Side-chain substitutions in a minibinder for UPF0145 protein AYO38_00315

The target is the bacterial UPF0145 protein AYO38_00315.

Target sequence: MTVTTTGGIEGRTVSGYLGIVAGETILGVNVFKDITAGFRNIVGGRSGKYEEELRKGRDTAILELQQRAEELGAHAVVGVKIDYETVGGQMLMVTACGTAVTLS

Starting binder sequence: GDEEEIEEIIKLLKNLKKAAKEALKNPKDDDDDNEEIAESIVKKLMKIAEEYGDEVGDDYKRIVKRGIREILTIMVDGMIELADDDDDDDDD

Folding the sequences together gives this model.
């Protein structure tokens, strides 16, 4: 299934709009400490433990979004946006939101 | 009044956004300096979020929450991108 940030898919026609789909993951650590620690390692391009956990959370949110779209019978999800926001003051929620569509 | 305080917070959020972008674009050579910059930004974001939970009007509350979310997204995505530059085969 194609999941894209664009509003459509070139070469394919949107034949139906199935609704908004979302996926989310809550990271149960002190996210602000993890963000500050991660900035130590931005030089050199090395993947740290904190960056890996953030990436896994983003990927999980996208996978959940895809699963919700599949339950609706979608062929793709367009207009996908990924956001990070705090929950409970210190936890990070990763959300992925988009529009489930059918293609002809 | 409250309007002046909100205007000052919006200005602070703009400066923090700029600082986050600058830290990712031109990181320091010293790892401790990079961590200190991020810690300063994050502490200020947490203070703004704490002070503007339910005390301001709904419109200003949305602006503040949106600004904080945007800065966090910049920092997290930038951090992941720089950490993954060899894995990701960056798109054009």
């Amino acid at each position: 299934m194609t999941v894209t940030t664009t509003g459509g898919i070139e070469g394919r026609t949107v034949s139906g709009y199935l609704g908004i789909v979302a996926g989310e993951t809550i990271l149960g650590v002190n996210v602000f400490k993890d963000i500050t620690a991660g900035f130590r390692n931005i030089v050199g391009g090395r993947s740290g433990k904190y960056e890996e956990e953030l990436r896994k959370g983003r990927d999980t949110a996208i996978l959940e979004l895809q699963q919700r779209a599949e339950e609706l019978g979608a062929h793709a999800v367009v207009g996908v946006k990924i956001d990070y926001e705090t929950v409970g003051g210190q936890m990070l929620m990763v959300t992925a939101c988009g529009t489930a569509v059918t293609l002809s | 009044g409250d309007e002046e305080e909100i205007e000052e917070i919006i200005k602070l959020l703009k400066n923090l956004k700029k600082a986050a972008k600058e830290a990712l674009k031109n990181p320091k050579d010293d790892d401790d300096d990079n961590e200190e910059i991020a810690e300063s930004i994050v502490k200020k974001l947490m203070k703004i979020a704490e002070e503007y939970g339910d005390e301001v009007g709904d419109d200003y509350k949305r602006i503040v929450k949106r600004g904080i979310r945007e800065i966090l997204t910049i920092m997290v995505d930038g951090m992941i991108e720089l950490a993954d530059d060899d894995d990701d085969d960056d798109d054009d």

Every structure and effect described here is a computer prediction, and none has been confirmed by experiment.

Round 1 applies P27->N/D32->N to the starting binder, which serves as the first baseline, and the pair is expected to hurt. In the baseline, binder P27 sits in the loop after the first helix and rests against target I42 and V43, while binder D32, in the second helix, forms a salt bridge with target R40. Asparagine is more polar and flexible than proline, and it lacks the charge of aspartate. Either difference could matter, but the variant cannot be placed reliably on the target, so its new contacts are unknown.

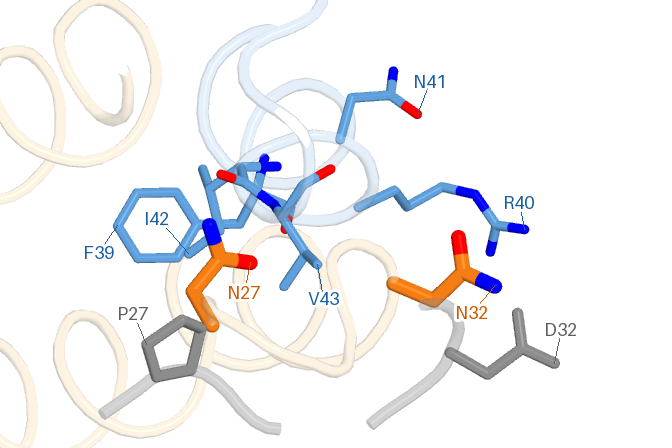
P27->N/D32->N laid onto the baseline pose near target R40, I42 and V43, with old side chains in gray, new ones in orange and target residues in blue. These views use one predicted model apiece and draw its polar contacts as dashes; the description keeps to bonds found in a majority of the models.

Round 2 tries L24->W/K28->F and gives a poorer predicted binder. Binder L24, in the first helix, lies against target F39, and binder K28, in the following loop, only grazes target V43. Aromatic rings can suit such hydrophobic partners, but they are rigid and need room. Crowding is one possible explanation, although the variant's position is too uncertain to show it, and the baseline is kept.

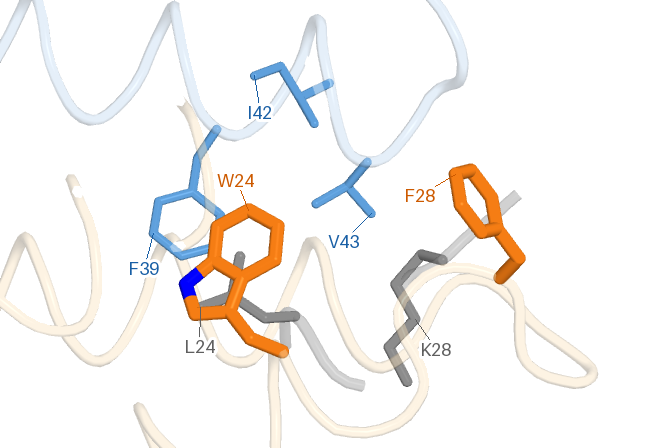
L24->W/K28->F beside target F39, I42 and V43.

In round 3, L24->M/A83->S leaves predicted affinity about the same. Methionine retains the hydrophobic character that binder L24 presents to target F39. Serine adds only a hydroxyl to binder A83, which touches target E51 from just beyond the third helix. Such mild changes fit a neutral outcome, though no dependable pose shows whether the contacts survive. Neither substitution is adopted.

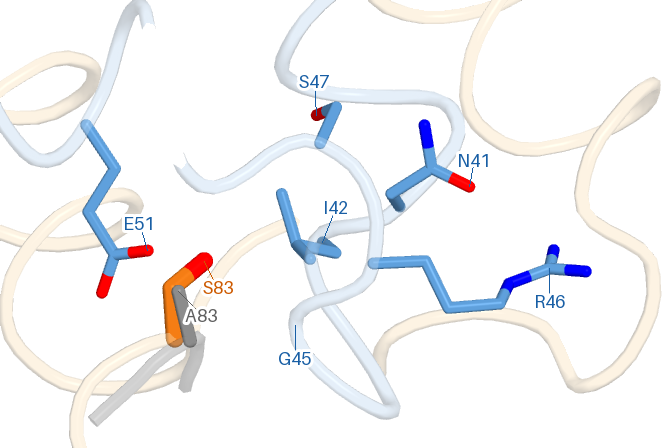
A83->S near target I42, R46, S47 and E51.

Round 4 introduces K65->R/D92->S, which is predicted to strengthen binding. Binder K65, in the third helix, has no consistent partner on the target, whereas R65 forms a salt bridge with target E85. Arginine reaches a little farther than lysine, and its flat guanidinium group pairs well with a carboxylate. Binder position 92, at the end of the chain, makes no lasting contact as either aspartate or serine. Elsewhere, binder E35 shifts from target T36 to A37, and binder M79 picks up target L54. The new salt bridge is the likeliest source of the gain, though the two substitutions are not tested apart. Both enter the baseline.

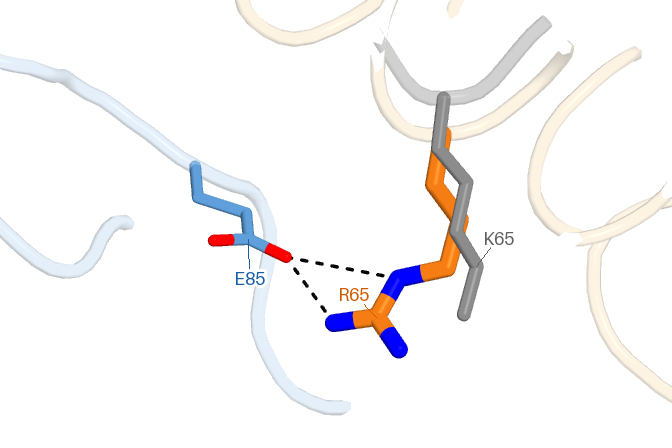
K65->R next to target E85.

With R69->Q/A83->S in round 5, predicted affinity is lower. Binder R69, one helical turn from R65, lies against target D83 and E85 and forms a salt bridge with the latter. The uncharged Q69 still touches E85 but gives up both the bridge and the contact with D83. Binder S83 meets target E51 just as alanine does. Farther away, binder V42 loses target T36, binder M79 loses target E51, and binder E35 returns from target A37 to T36. Since A83->S is also part of the neutral pair in round 3, the likelier cause is the removal of a positive charge facing an acidic strand.

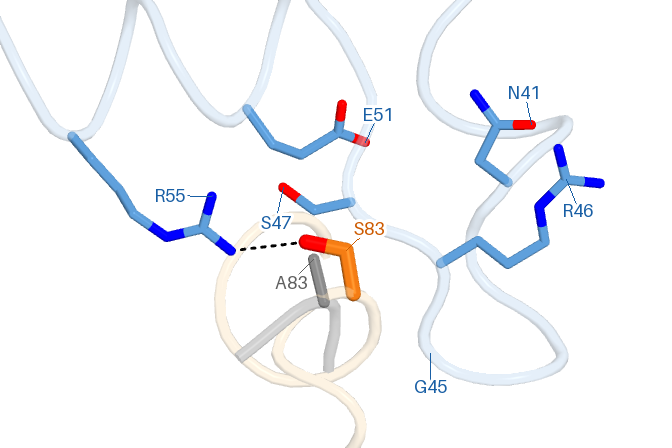
A83->S in the neighborhood of target R46, S47, E51 and R55.

Round 6 tests K28->M/M75->Y, and the result is a much poorer predicted binder. Binder K28 has only its glancing contact with target V43, but binder M75, in the third helix, fits against target I35 and F39. Methionine can bend to follow a surface, whereas tyrosine brings a stiff ring and a polar hydroxyl. That makes position 75 the stronger suspect, although there is no trustworthy model of the new interface.

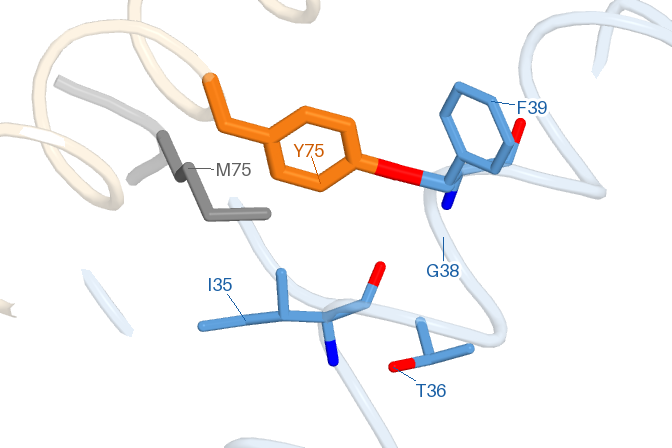
M75->Y beside target I35, T36, G38 and F39.

Round 7 combines D31->T/M75->Y, which is predicted to weaken binding. Binder D31, early in the second helix, rests against target R40, and threonine removes its negative charge. Again the variant has no well-defined position on the target. Tyrosine at binder position 75 now appears in two unfavorable pairs, which suggests that it fits poorly against target I35 and F39, though it is never tested alone.

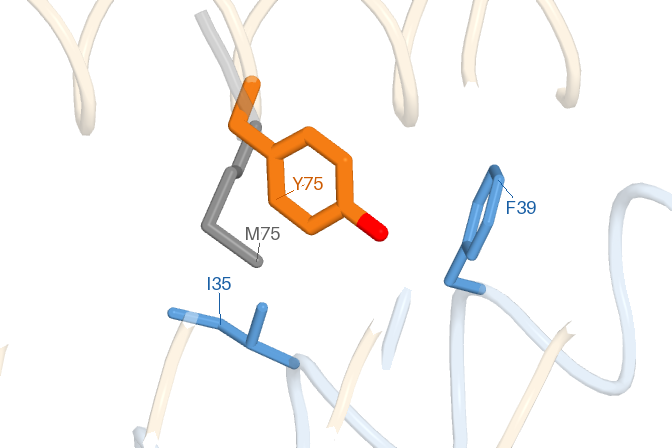
M75->Y with target I35 and F39.

Round 8 makes the single substitution L72->T, and it is expected to hurt badly. Binder L72 projects from the third helix onto target F32. Threonine is shorter and more polar, and its branch close to the backbone makes it less comfortable in a helix. The variant yields no reliable pose, but here the effect belongs to one position, probably through lost hydrophobic packing, a less stable helix or both.

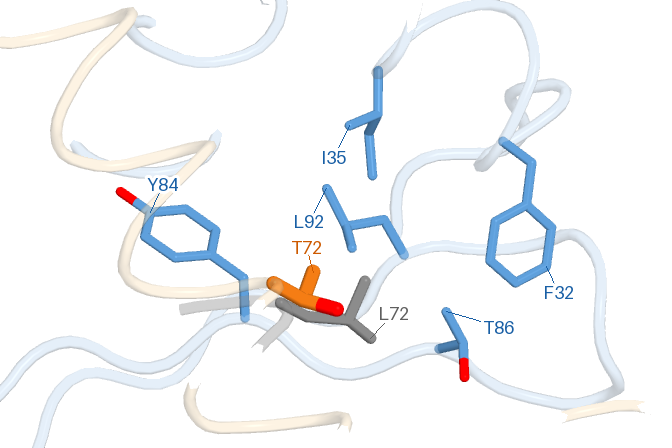
L72->T near target F32, I35, Y84, T86 and L92.

In round 9, R65->G/V76->Y is predicted to be very harmful. Glycine cannot make the salt bridge from binder R65 to target E85, and it tends to destabilize helices. Binder V76 nestles among target I35, L54 and Y84, where a tyrosine would need far more space than valine occupies. Each substitution has a plausible cost, and with the variant's placement unresolved they cannot be separated.

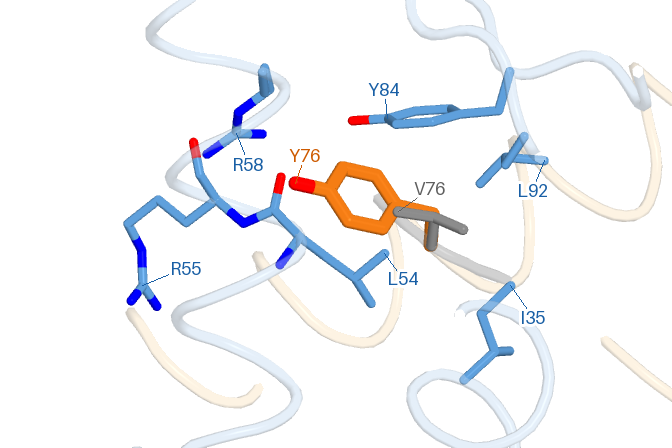
V76->Y laid onto the baseline pose among target I35, L54, R58 and Y84.

Round 10 brings M79->L/L82->V and produces a better predicted binder. Binder M79, late in the third helix, touches target I35, G38, F39, E51 and L54. L79 keeps I35, G38 and F39, releases E51 and L54, and adds target I42, so its contacts now all lie along one target helix. In the adjoining loop, binder V82 touches target I42 as L82 does. Leucine is more compact and less flexible than methionine and may settle more readily against this hydrophobic face, but the smaller residue at 82 could also contribute. Both substitutions are carried forward.

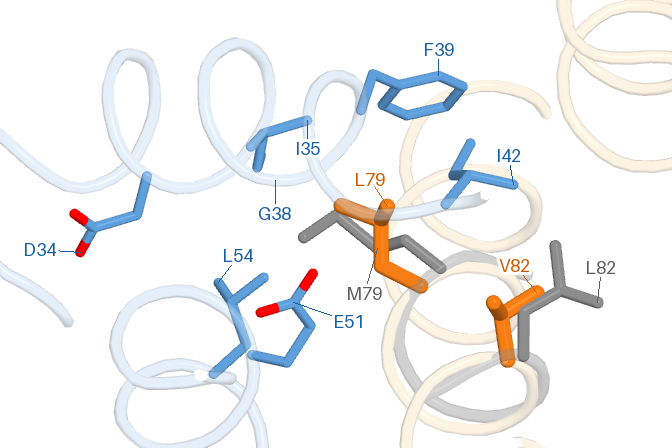
M79->L/L82->V with target I35, G38, F39, I42, E51 and L54.

Round 11 tries L24->K/L72->M, and predicted affinity is far lower. Lysine puts a charge where binder L24 meets the ring of target F39. Binder L72, which in this baseline lies against target Y84, stays hydrophobic but trades a branched side chain for a linear one. The charge is the more drastic change chemically, yet round 8 shows that position 72 is sensitive too. The new interface is too uncertain to decide between them.

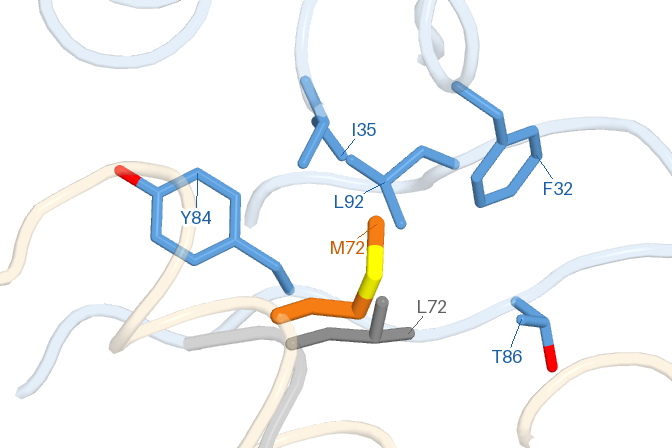
L72->M laid onto the baseline pose near target F32, I35, Y84 and L92.

Round 12 changes one residue, I80->L, and is predicted to strengthen binding greatly. Binder I80, at the end of the third helix, contacts target L54, R55 and R58. L80 keeps these and also reaches target E51. Charged residues have hydrocarbon stems, so a leucine can pack along them as well as against L54. Elsewhere binder L72 gains target E85, while binder D31 loses a salt bridge with target R46, binder L79 loses target I42, and binder A83 loses target E51. This exchange of contacts does not by itself explain so large a gain. Leucine has the same size as isoleucine but branches farther from the backbone, which may improve the fit and favor the helix. L80 joins the baseline.

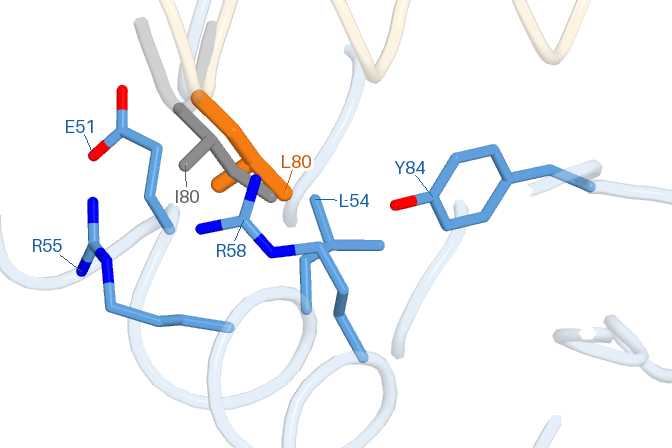
I80->L among target E51, L54, R55, R58 and Y84.

In round 13, P27->L/E35->L is expected to hurt severely. Binder E35, in the second helix, lies against target A37 and R40 and forms a salt bridge with R40, which leucine cannot do. Leucine at binder position 27 could in principle still cover target I42 and V43, but it lacks proline's restraint on the loop. No dependable pose emerges. As in round 1, the proline and an acidic partner of R40 disappear together, so their separate importance remains unknown.

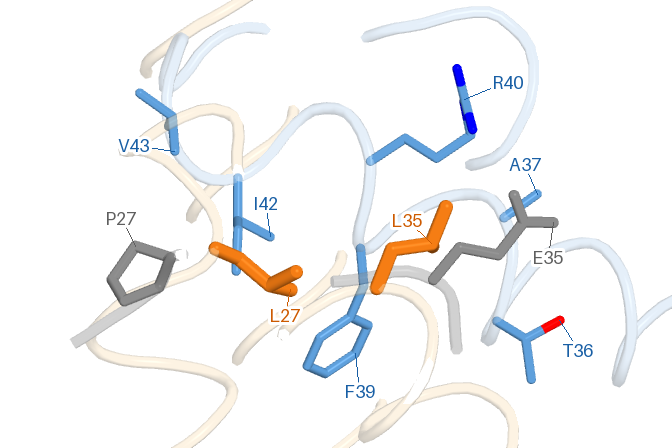
P27->L/E35->L laid onto the baseline pose near target A37, R40, I42 and V43.

Round 14 tests D31->S, which is predicted to be harmless, with no clear gain either. Binder S31 stays against target R40, as the aspartate does, and forms a hydrogen bond to it. A negative charge therefore seems dispensable here, perhaps because binder D32 and E35 already pair with that arginine. The baseline retains D31.

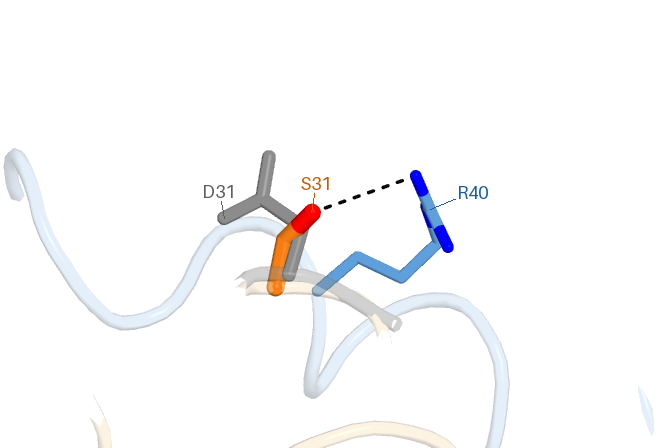
D31->S beside target R40.

With A49->Y in round 15, binding is predicted to weaken sharply. Binder A49, in the second helix, only brushes target T86 and G89, and Y49 makes fuller contact with both. Binder L79 also regains target I42, but binder N34 loses target F39 and binder E35 loses target A37. The large ring may push the second helix away from its preferred position, disturbing its other end. Filling space at one site does not necessarily improve the interface as a whole.

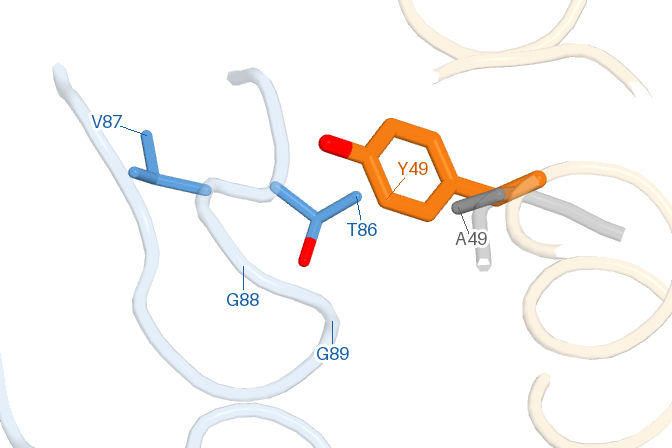
A49->Y next to target T86, V87, G88 and G89.

Round 16 applies L72->T to the present baseline and gives a far poorer predicted binder. Binder L72 now spans target F32, Y84 and E85, linking the target's helix to its strand. A short, polar threonine is unlikely to cover that distance, and the variant again cannot be placed with confidence. The agreement with round 8, on a different background, strengthens the case for leucine here.

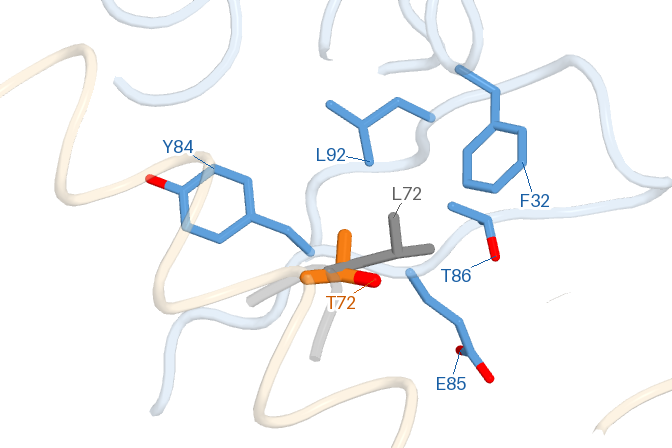
L72->T among target F32, Y84, E85, T86 and L92.

Round 17 tries L45->A, which is predicted to be harmful. Binder position 45, in the second helix, has no persistent contact with the target as either residue, so the contacts do not explain the result. The leucine may support the binder's own fold and help hold its interface helices in place.

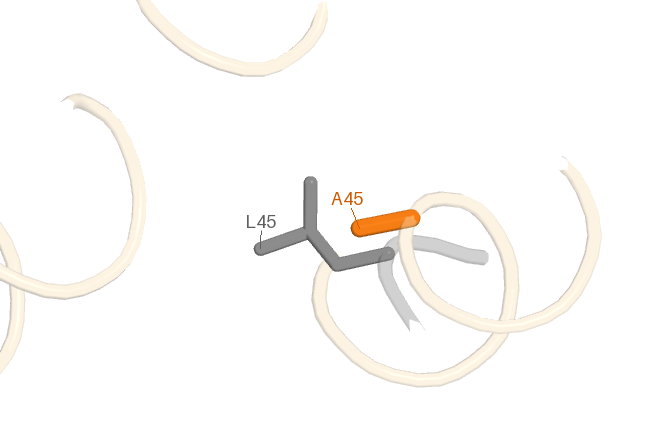
L45->A, with no target residue close enough to be drawn.

The best design overall is the baseline from round 12, carrying K65->R/M79->L/I80->L/L82->V/D92->S. Its predicted affinity is far higher than that of the starting binder, and its interface is modelled with confidence.

Final binder sequence: GDEEEIEEIIKLLKNLKKAAKEALKNPKDDDDDNEEIAESIVKKLMKIAEEYGDEVGDDYKRIVRRGIREILTIMVDGLLEVADDDDDDDDS

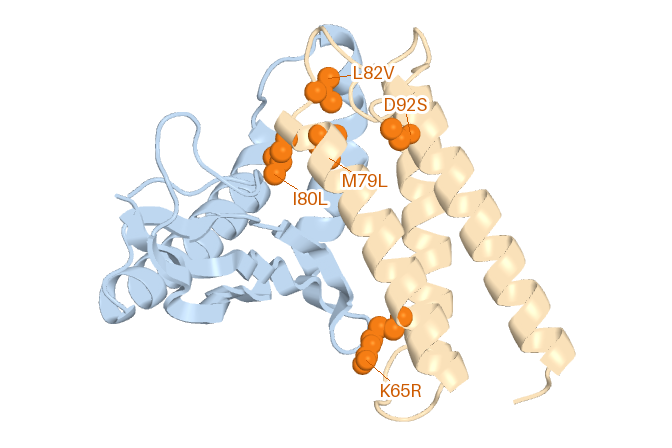
The whole final complex, with the target in pale blue, the binder in pale orange and the side chains that differ from the start as orange spheres.

The predictions favor a closely fitted aliphatic surface against target F32, I35, F39, L54 and Y84. The binder's third helix supplies much of it through L72, M75, V76, L79 and L80, with T73 hydrogen bonding to the backbone of target Y84. The evidence is clearest for leucine at 72 and 80, where single substitutions show large effects. Binder A23, L24, A38, V42 and M46 extend the hydrophobic cover over target F39 and F32, and binder P27 rests on target I42 and V43.

Around this core, the predictions favor complementary charges: arginines at binder positions 65 and 69 for target E85, and acidic residues at 32 and 35 for target R40, although these are only tested in paired substitutions. Position 31 accepts a small polar residue. What they disfavor is threonine at 72, tyrosine at 49 and trimming L45 to alanine. With less certainty, they also argue against large aromatic rings at 24, 75 and 76, a charge at 24, and replacing P27.